# Antibody variants against an archaeal molybdopterin synthase sulfur carrier subunit

The target was the molybdopterin synthase sulfur carrier subunit from Archaea.

Target sequence: MPLNSVLMQVKVLAFGPLAEEMGGREHIVEVPPSTSIRFLLEELGVDGWISQGLVISVNGEKVDGDEPLSEGDEVALLPPVSGG

Starting antibody Fv, numbered sequentially along each chain: VH: EVQLVESGGGLVQPGGSLRLSCAASGFTFSSSYMNWVRQAPGKGLEWVGEIKSKGNGGTTHYAESVKGRFTISRDDSKNSLYLQMNSLKTEDTAVYYCARLLKVRSTTTDEEDNVSPWGQGTTVTVSS VL: DIVMTQTPLSLSVTPGQPASISCKSSQSLLGFIQITLLNWVLQKPGQSPQRLIYEVSNRDSGVPDRFSGSGSGTDFTLKISRVEAEDVGVYYCMQTLELPTFGQGTKLEIK

Backbone model:
């Protein structure tokens, strides 16, 4: 379908236990414009991490899970640091 | 070296209870989304339920055929997955497998995390 | 639940000949993030299941290149270009878009 012009590409970088849970460290996905980070994480099946202290970074800057995504965004999912 | 080993199967009467265990090694169990899948004699595979990592909220989901009777739990300190089966029925007779079923795919760059092992299975027979 | 339907349910193949297994889903397996969550699993006689192919067409490590997967939407195919004796077993398609479901299985035998 020629709807590719209405989808945007986002790169998801999963660190530590999220890489194991997601089956890899790098994911390139296509989503509609203004898709929220929280919704993306729900679709990836890892939104449960948010209430456990997941740190979300977009293009190097820490963000809240409600922020909308833009074309070419690089989303880093950083698990909470253990007190170990 | 990745291994899943089920145990606890046996013969039980209808209405009875049984607890299955799955011991994991060779991978980071605490980060893993884990599943139980069963296979009745001469039949195909049937998903039973799942448990997410505690980091991902530790939530469980179940097939409708077992909801309310079966409970999945995990003990990350023992690298162990459990299936508590109550109110067993003859149709629960099956080989029970624990497995890591991945729901999300990476690109082709990180094959190491894309391991989806299954155990050897443990047999549950529900018969009077 | 997404229903997965395999054809044929049984297949007998002369060694060296190709085999083809069809899997149809009751709804599209193309997820919101534009990935198709269709897998193929093989259970050899007396063994536990093992994943062969993930995301339609990607072979797991150690799976021979005579195995190939294809398809999109609701229609998927597993092909074996030259069947060997070690390929006998039951092949299942499985979706992980929602709560996982399996096809009925296709038993492959050598004649």
């Amino acid at each position: 379908m020629p709807l590719n012009s209405v989808l945007m590409q986002v790169k998801v970088l999963a660190f530590g236990p999220l890489a194991e849970e997601m089956g890899g460290r790098e994911h390139i996905v296509e989503v509609p414009p203004s898709t929220s980070i929280r919704f993306l994480l729900e679709e990836l099946g890892v939104d449960g991490w948010i209430s456990q202290g997941l740190v979300i970074s977009v293009n190097g800057e820490k963000v809240d899970g409600d922020e909308p995504l833009s074309e070419g965004d690089e989303v880093a999912l950083l698990p909470p640091v253990s007190g170990g | 070296e990745v291994q899943l080993v089920e145990s606890g199967g046996g013969l039980v009467q209808p209405g009875g209870s049984l607890r299955l265990s799955c011991a994991a090694s060779g991978f980071t169990f605490s980060s893993s989304y884990m599943n139980w899948v069963r296979q009745a004699p001469g039949k195909g595979l049937e998903w039973v339920g799942e448990i997410k990592s505690k980091g991902n909220g530790g939530t469980t989901h179940y097939a409708e055929s077992v909801k309310g009777r079966f409970t999945i739990s995990r003990d990350d300190s023992k690298n162990s997955l459990y299936l508590q089966m109550n109110s067993l029925k003859t149709e629960d007779t099956a080989v029970y497998y624990c497995a890591r079923l991945l729901k999300v795919r990476s690109t082709t760059t990180d094959e190491e995390d894309n391991v989806s092992p299954w155990g050897q299975g443990t047999t549950v027979t529900v018969s009077s | 639940d997404i229903v997965m339907t395999q054809t044929p349910l049984s297949l007998s193949v002369t060694p060296g000949q190709p085999a083809s297994i069809s899997c149809k889903s009751s709804q599209s397996l193309l997820g919101f993030i534009q990935i198709t969550l269709l897998n193929w699993v093989l259970q050899k006689p007396g063994q536990s299941p093992q994943r062969l192919i993930y995301e339609v067409s990607n072979r797991d490590s150690g799976v021979p290149d005579r195995f190939s997967g294809s398809g999109s939407g609701t229609d998927f195919t597993l092909k074996i270009s030259r069947v060997e004796a070690e390929d006998v077993g039951v092949y299942y398609c499985m979706q992980t878009l929602e709560l996982p479901t399996f096809g009925q299985g296709t038993k492959l035998e050598i004649k």

All structures and binding changes described here were predicted by computer, not measured.

## Design 1: heavy-chain Ser106Asp

With heavy-chain Ser106Asp, the complex was predicted to be far less stable. The serine, in CDR-H3, had rested against target Gly24, whereas the variant could not be placed reliably. A carboxylate may be hard to accommodate so close to the target's backbone. The starting antibody remained the parent sequence.

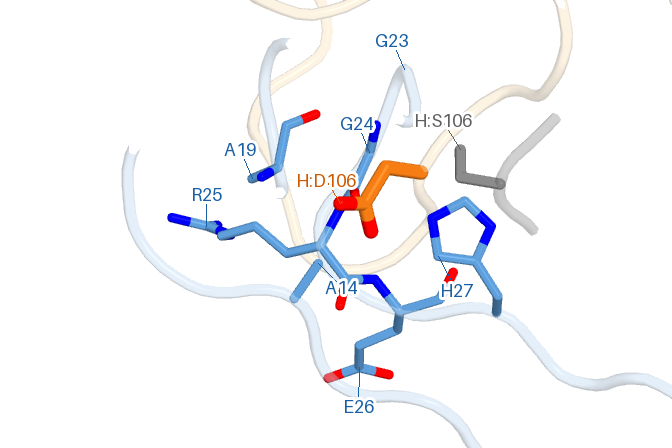
Heavy-chain Ser106Asp overlaid on the parent's pose near target Gly24 and Glu26, with the old side chain gray, the new one orange and target residues blue. The close-ups each come from a single predicted structure, whose polar contacts are dashed; some don't hold up in repeat predictions, and the text doesn't count them.

## Design 2: heavy-chain Arg105Gly

The heavy-chain Arg105Gly variant was expected to bind more tightly than the parent sequence. Both residues hydrogen-bonded to target His27 through their backbone, so that bond needed no side chain. Heavy-chain Glu111 replaced Asp113 against target Gly24, and heavy-chain Thr107 lost its side-chain bond to target Glu26. Glycine's flexibility may have let CDR-H3 settle more comfortably. The mutation was carried forward.

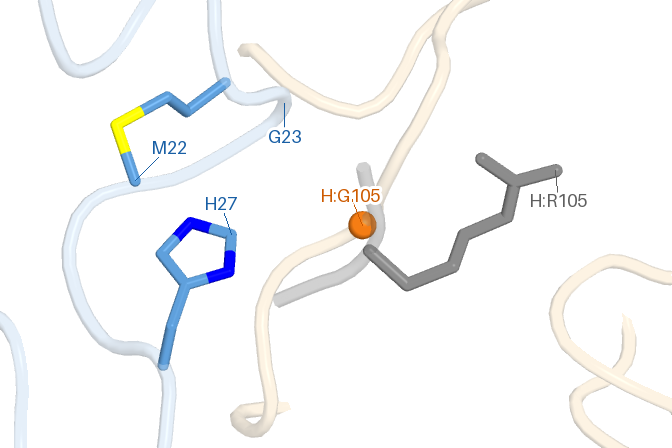
Heavy-chain Arg105Gly beside target Met22, Gly23 and His27.

## Design 3: heavy-chain Thr107Met

With heavy-chain Thr107Met, predicted engagement faded sharply. Threonine had paired backbones with target Glu26, and had both touched target Ile28 and hydrogen-bonded to its backbone. No dependable binding arrangement emerged for methionine, possibly because it is longer and lacks the hydroxyl. Threonine stayed.

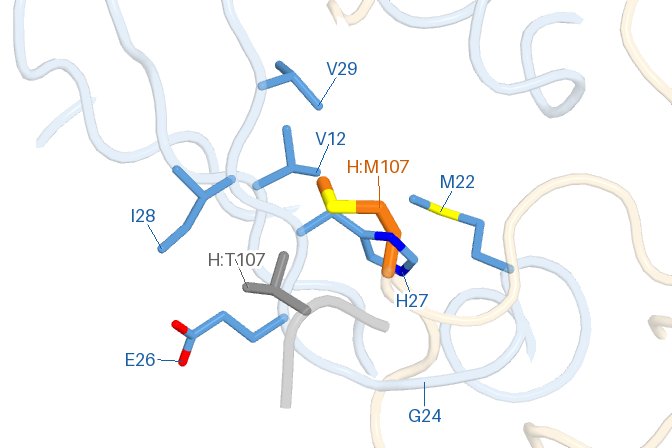
Heavy-chain Thr107Met overlaid on the parent's pose near target Glu26, His27 and Ile28.

## Design 4: heavy-chain Ser106Ala

Heavy-chain Ser106Ala left the modelled complex about as stable as before. Alanine kept the backbone hydrogen bond to target Gly23 and the contact with Gly24, but lacked serine's bond to the Glu26 backbone. Light-chain Ile33 also lost its backbone bond to target Glu30. The hydroxyl appeared dispensable, though the parent sequence kept serine.

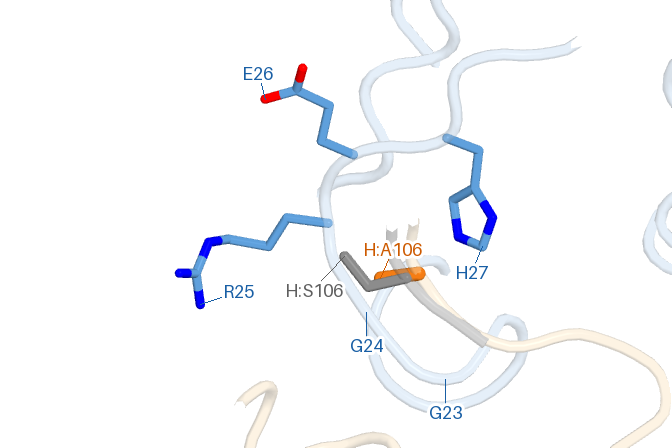
Heavy-chain Ser106Ala beside target Gly23, Gly24 and Glu26.

## Design 5: heavy-chain Gly105Trp

The heavy-chain Gly105Trp variant was expected to bind far more weakly than the parent sequence. Glycine's backbone had bonded to target His27, but with tryptophan the antibody's placement became uncertain. Since glycine had also outperformed arginine, this position probably favored smallness or backbone freedom. The mutation was dropped.

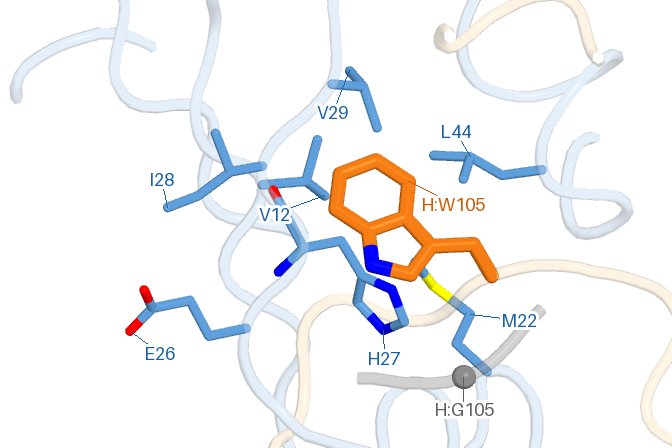
Heavy-chain Gly105Trp overlaid on the parent's pose near target Met22, His27 and Val29.

## Design 6: heavy-chain Ser106Val

With heavy-chain Ser106Val, engagement was predicted to weaken. Valine only grazed the target, giving up serine's hydrogen bonds to Gly23 and Glu26. Heavy-chain Val104 also left target Met22, although heavy-chain Thr107 regained a bond to the target's Glu26 backbone. A branched, wholly nonpolar side chain may have nudged the loop away. Serine was retained.

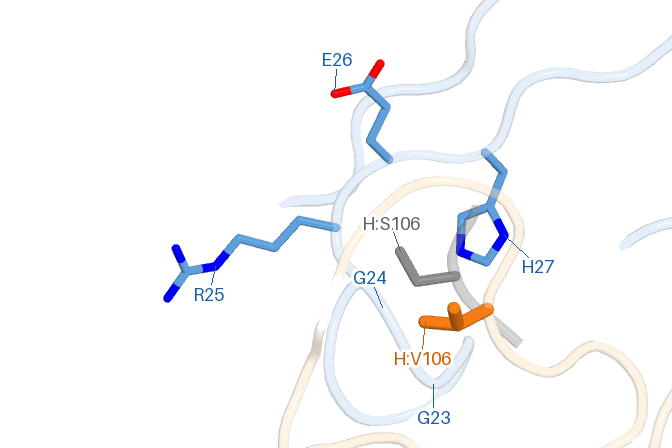
Heavy-chain Ser106Val beside target Gly23, Gly24 and His27.

## Design 7: heavy-chain Gly105Pro

Once the antibody acquired heavy-chain Gly105Pro, the computed complex was much less stable. No trustworthy pose replaced the one in which glycine bonded to target His27. Proline restricts backbone angles and has no amide hydrogen to donate, either of which could have disrupted this part of the loop. Glycine stayed.

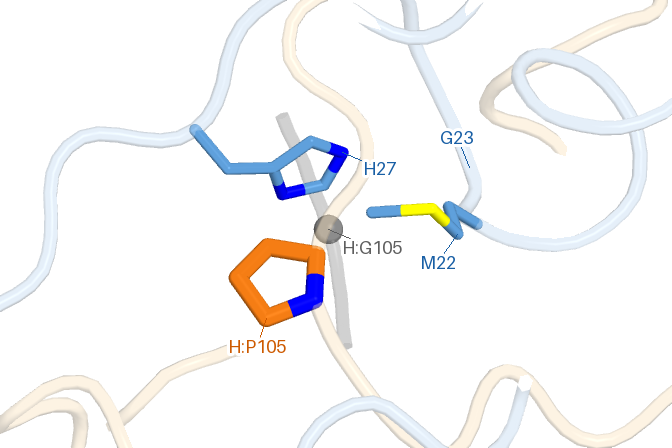
Heavy-chain Gly105Pro overlaid on the parent's pose near target Met22, Gly23 and His27.

## Design 8: heavy-chain Ser31Asp

Heavy-chain Ser31Asp, in CDR-H1, was expected to loosen binding. Aspartate still touched target Pro17 and Glu20 but lost serine's hydrogen bond to Glu20. That glutamate also parted from heavy-chain Thr28, while gaining a salt bridge with heavy-chain Arg100. Repulsion between neighboring carboxylates plausibly drove the rearrangement. The mutation was not kept.

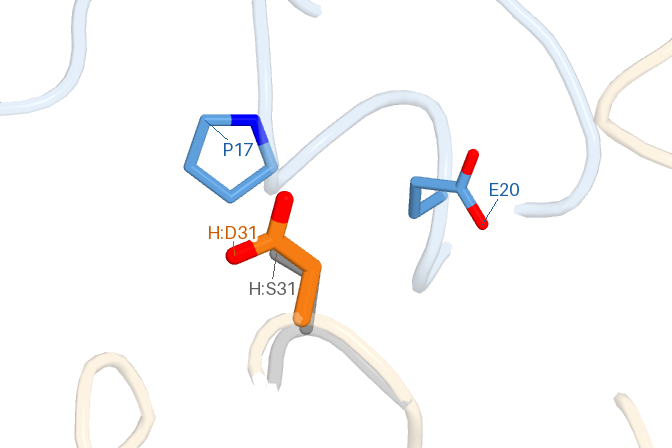
Heavy-chain Ser31Asp beside target Pro17 and Glu20.

## Design 9: light-chain Leu37Tyr

With light-chain Leu37Tyr, predicted engagement intensified. This CDR-L1 leucine had made no consistent target contact, whereas tyrosine lay against target Glu43 and hydrogen-bonded to it. Light-chain Phe32 stopped packing against that glutamate, but light-chain Ile33 gained a backbone bond to it and a contact with target Leu40. Tyrosine's longer reach and hydroxyl donor probably suited the acidic site. The mutation joined the parent sequence.

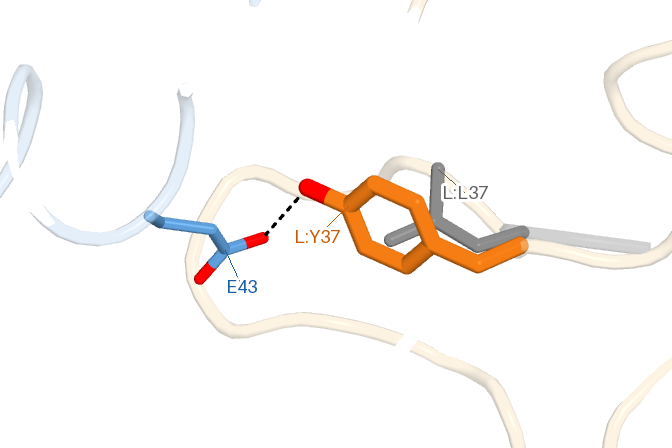
Light-chain Leu37Tyr beside target Glu43.

## Design 10: heavy-chain Ser106Tyr

Heavy-chain Ser106Tyr was predicted to destabilize the complex. Serine's contacts with target Gly23, Gly24 and Glu26 dwindled to a glancing touch on Gly23, and a new hydrogen bond from heavy-chain Thr108 to target Glu26 did not compensate. The ring was probably too bulky for such closely paired backbones. The design was set aside.

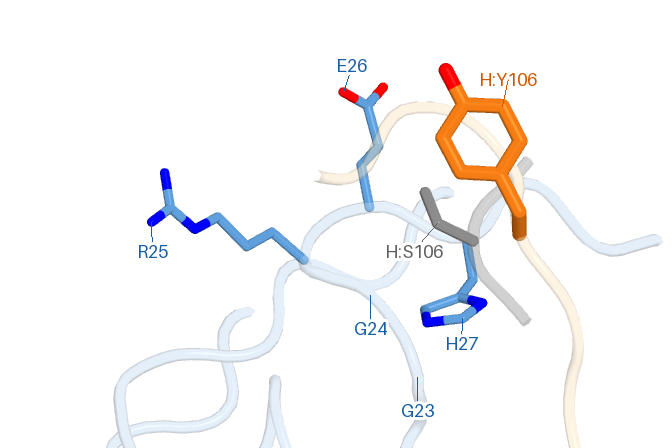
Heavy-chain Ser106Tyr beside the target stretch from Gly23 to His27.

## Design 11: heavy-chain Ser31Asn

The heavy-chain Ser31Asn variant was expected to bind about as tightly as the parent sequence. Asparagine preserved the contacts with target Pro17 and Glu20, although heavy-chain Thr28 no longer leaned on Glu20. Tolerance of this neutral counterpart of aspartate suggested that charge, more than size, had been the earlier problem. Serine remained.

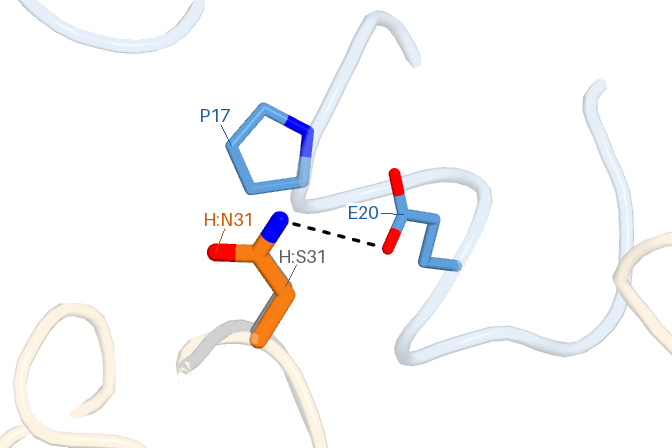
Heavy-chain Ser31Asn beside target Pro17 and Glu20.

## Design 12: heavy-chain Thr28Asn

With heavy-chain Thr28Asn, modelled engagement held roughly steady. At this CDR-H1 position, both residues touched target Glu20 and hydrogen-bonded to it. An amide could apparently stand in for a hydroxyl, as either can donate to a carboxylate. The parent sequence was unchanged.

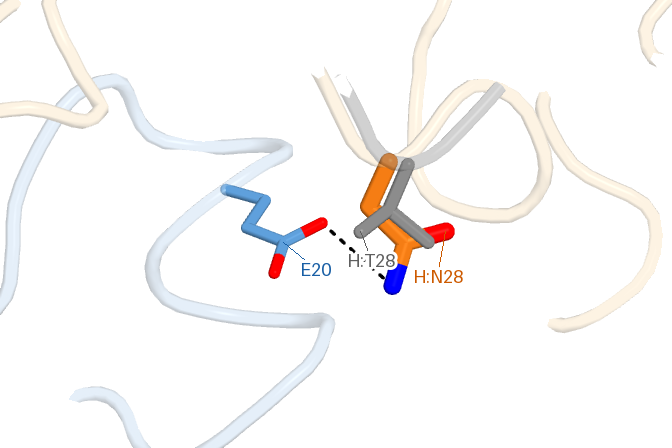
Heavy-chain Thr28Asn beside target Glu20.

## Design 13: light-chain Gly31His

Light-chain Gly31His made the predicted complex far less stable. Glycine had only brushed target Glu43, yet the variant found no convincing pose. Direct contacts did not explain so large an effect. Glycine may have permitted a CDR-L1 shape that positioned the neighboring residues, and it was retained.

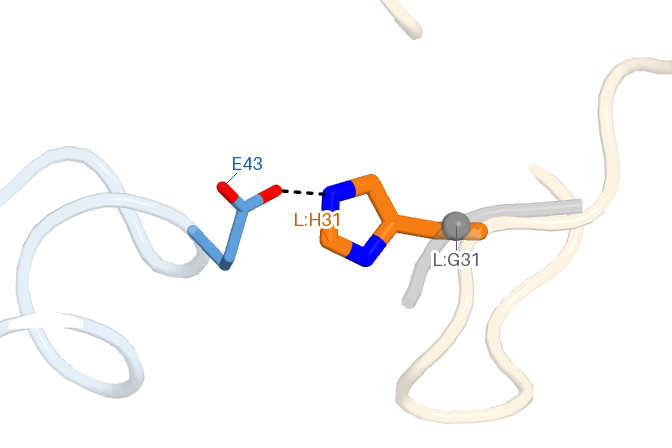
Light-chain Gly31His beside target Glu43.

## Design 14: heavy-chain Ser106Thr

Heavy-chain Ser106Thr was expected to leave binding about as tight as before. Threonine reproduced serine's hydrogen bonds to target Gly23 and Glu26 and its contact with Gly24. Because similarly shaped valine had fared worse, the hydroxyl may have offset the cost of branching, a cost that alanine never incurred. The parent sequence kept serine.

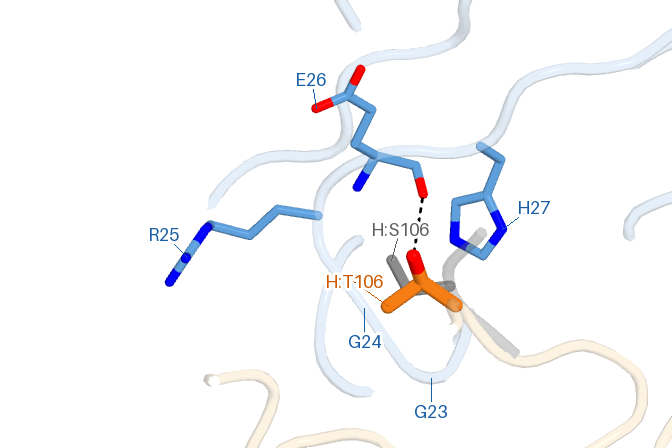
Heavy-chain Ser106Thr beside target Gly23, Gly24 and Glu26.

## Design 15: heavy-chain Asp113Leu

With heavy-chain Asp113Leu, engagement was predicted to strengthen. The CDR-H3 aspartate had touched target Ala19, Glu20 and Gly23, holding its negative charge near that of Glu20. Leucine instead nestled against target Ala19, Gly23, Gly24 and Arg25. Heavy-chain Asp110 also reached target Gly24, and heavy-chain Glu112 formed a salt bridge with target Arg25. Relief of repulsion and better packing probably both contributed. The mutation was carried forward.

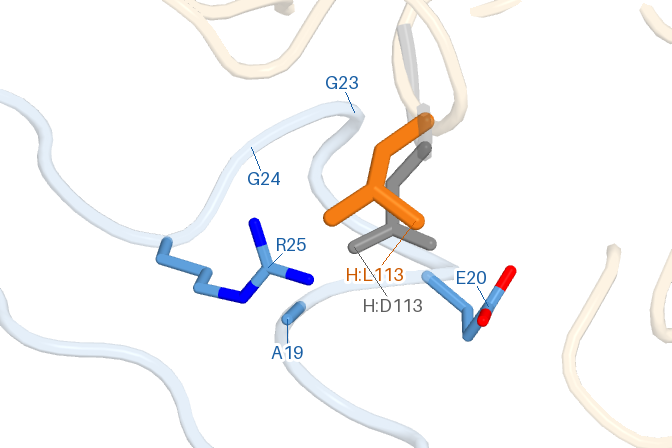
Heavy-chain Asp113Leu among target Ala19, Glu20, Gly23, Gly24 and Arg25.

## Design 16: light-chain Gln34Ile

Light-chain Gln34Ile lowered the complex's computed stability. Like glutamine, isoleucine touched target Leu7 and Glu30. However, neighboring light-chain Ile33 lost its contact with target Val29 and its backbone hydrogen bonds to target Glu30 and Glu43. Branching close to the backbone may have distorted CDR-L1, so that the cost fell on the adjacent residue. Glutamine stayed.

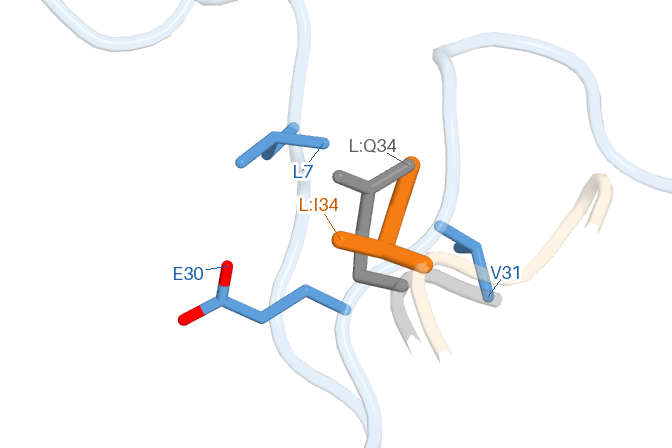
Light-chain Gln34Ile beside target Leu7, Glu30 and Val31.

## Design 17: heavy-chain Ser106Tyr

Heavy-chain Ser106Tyr, now made in the parent sequence carrying heavy-chain Leu113, was expected to weaken binding. Tyrosine lost serine's hydrogen bonds and merely skimmed target Gly23, Glu26 and His27, while heavy-chain Val104 lost contact with target Met22. The loop's new contacts had apparently made no room for a ring here. Serine was retained.

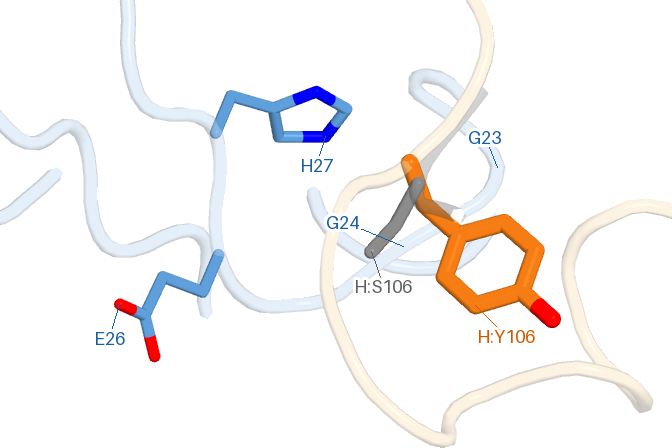
Heavy-chain Ser106Tyr beside target Gly23, Gly24, Glu26 and His27.

## Design 18: heavy-chain Asn56Phe

With heavy-chain Asn56Phe, predicted engagement faded. This CDR-H2 asparagine had hydrogen-bonded to target Glu21 and to the backbone of target Gly45, Gly48 and Trp49. Phenylalanine lay along target Val46 through Trp49 but made none of those bonds. Heavy-chain Tyr33 picked up bonds to target Glu21 and Gly45, apparently too little to replace the polar network. The mutation was dropped.

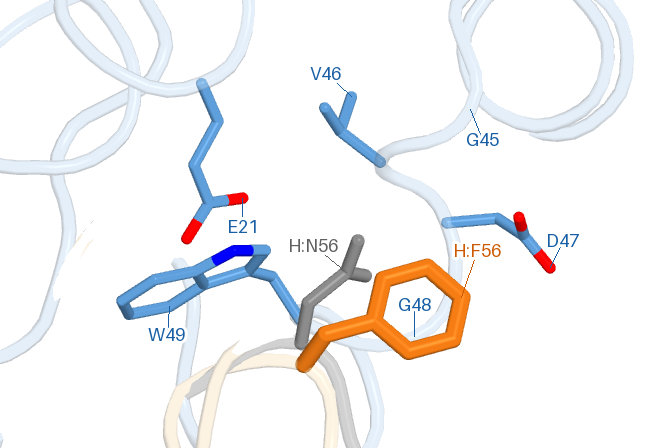
Heavy-chain Asn56Phe beside target Glu21 and Gly45 through Trp49.

## The final sequence and the target's preferences

The best design combined heavy-chain Arg105Gly and Asp113Leu with light-chain Leu37Tyr. Its interface was modelled with confidence, and it was predicted to bind far better than the starting antibody.

Final sequence: VH: EVQLVESGGGLVQPGGSLRLSCAASGFTFSSSYMNWVRQAPGKGLEWVGEIKSKGNGGTTHYAESVKGRFTISRDDSKNSLYLQMNSLKTEDTAVYYCARLLKVGSTTTDEELNVSPWGQGTTVTVSS VL: DIVMTQTPLSLSVTPGQPASISCKSSQSLLGFIQITYLNWVLQKPGQSPQRLIYEVSNRDSGVPDRFSGSGSGTDFTLKISRVEAEDVGVYYCMQTLELPTFGQGTKLEIK

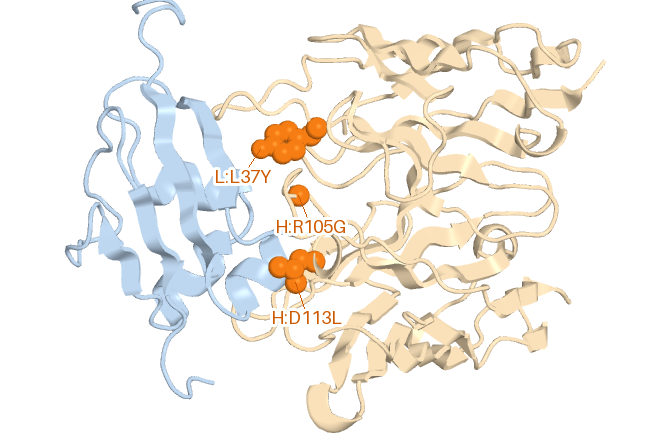
The whole final complex, with the target pale blue, the antibody pale orange and side chains that differ from the start shown as orange spheres.

The predictions favored a CDR-H3 lying close to the target's backbone from Gly23 to His27. In the heavy chain, that meant glycine at 105, serine, alanine or threonine at 106, and threonine over methionine at 107. Nonpolar leucine was preferred to aspartate at heavy-chain 113. In the final model, heavy-chain Val104 covered target Met22 and Leu44, while heavy-chain Asp110 and Glu112 paired with target Arg25.

Around the target's acidic helical residues, the predictions favored neutral hydrogen-bond donors: heavy-chain threonine or asparagine at 28 and serine or asparagine at 31 near Glu20, heavy-chain Asn56 at Glu21, and light-chain Tyr37 at Glu43. Light-chain Ile33 occupied the hydrophobic patch of target Val29, Val31, Leu40 and Leu44, and nearby light-chain Gly31 and Gln34 were preferred to the replacements tried.

The predictions argued against aspartate at heavy-chain 31, 106 or 113, bulk or proline at heavy-chain 105, valine or tyrosine at heavy-chain 106, and trading the hydrogen bonds of heavy-chain Asn56 for aromatic packing.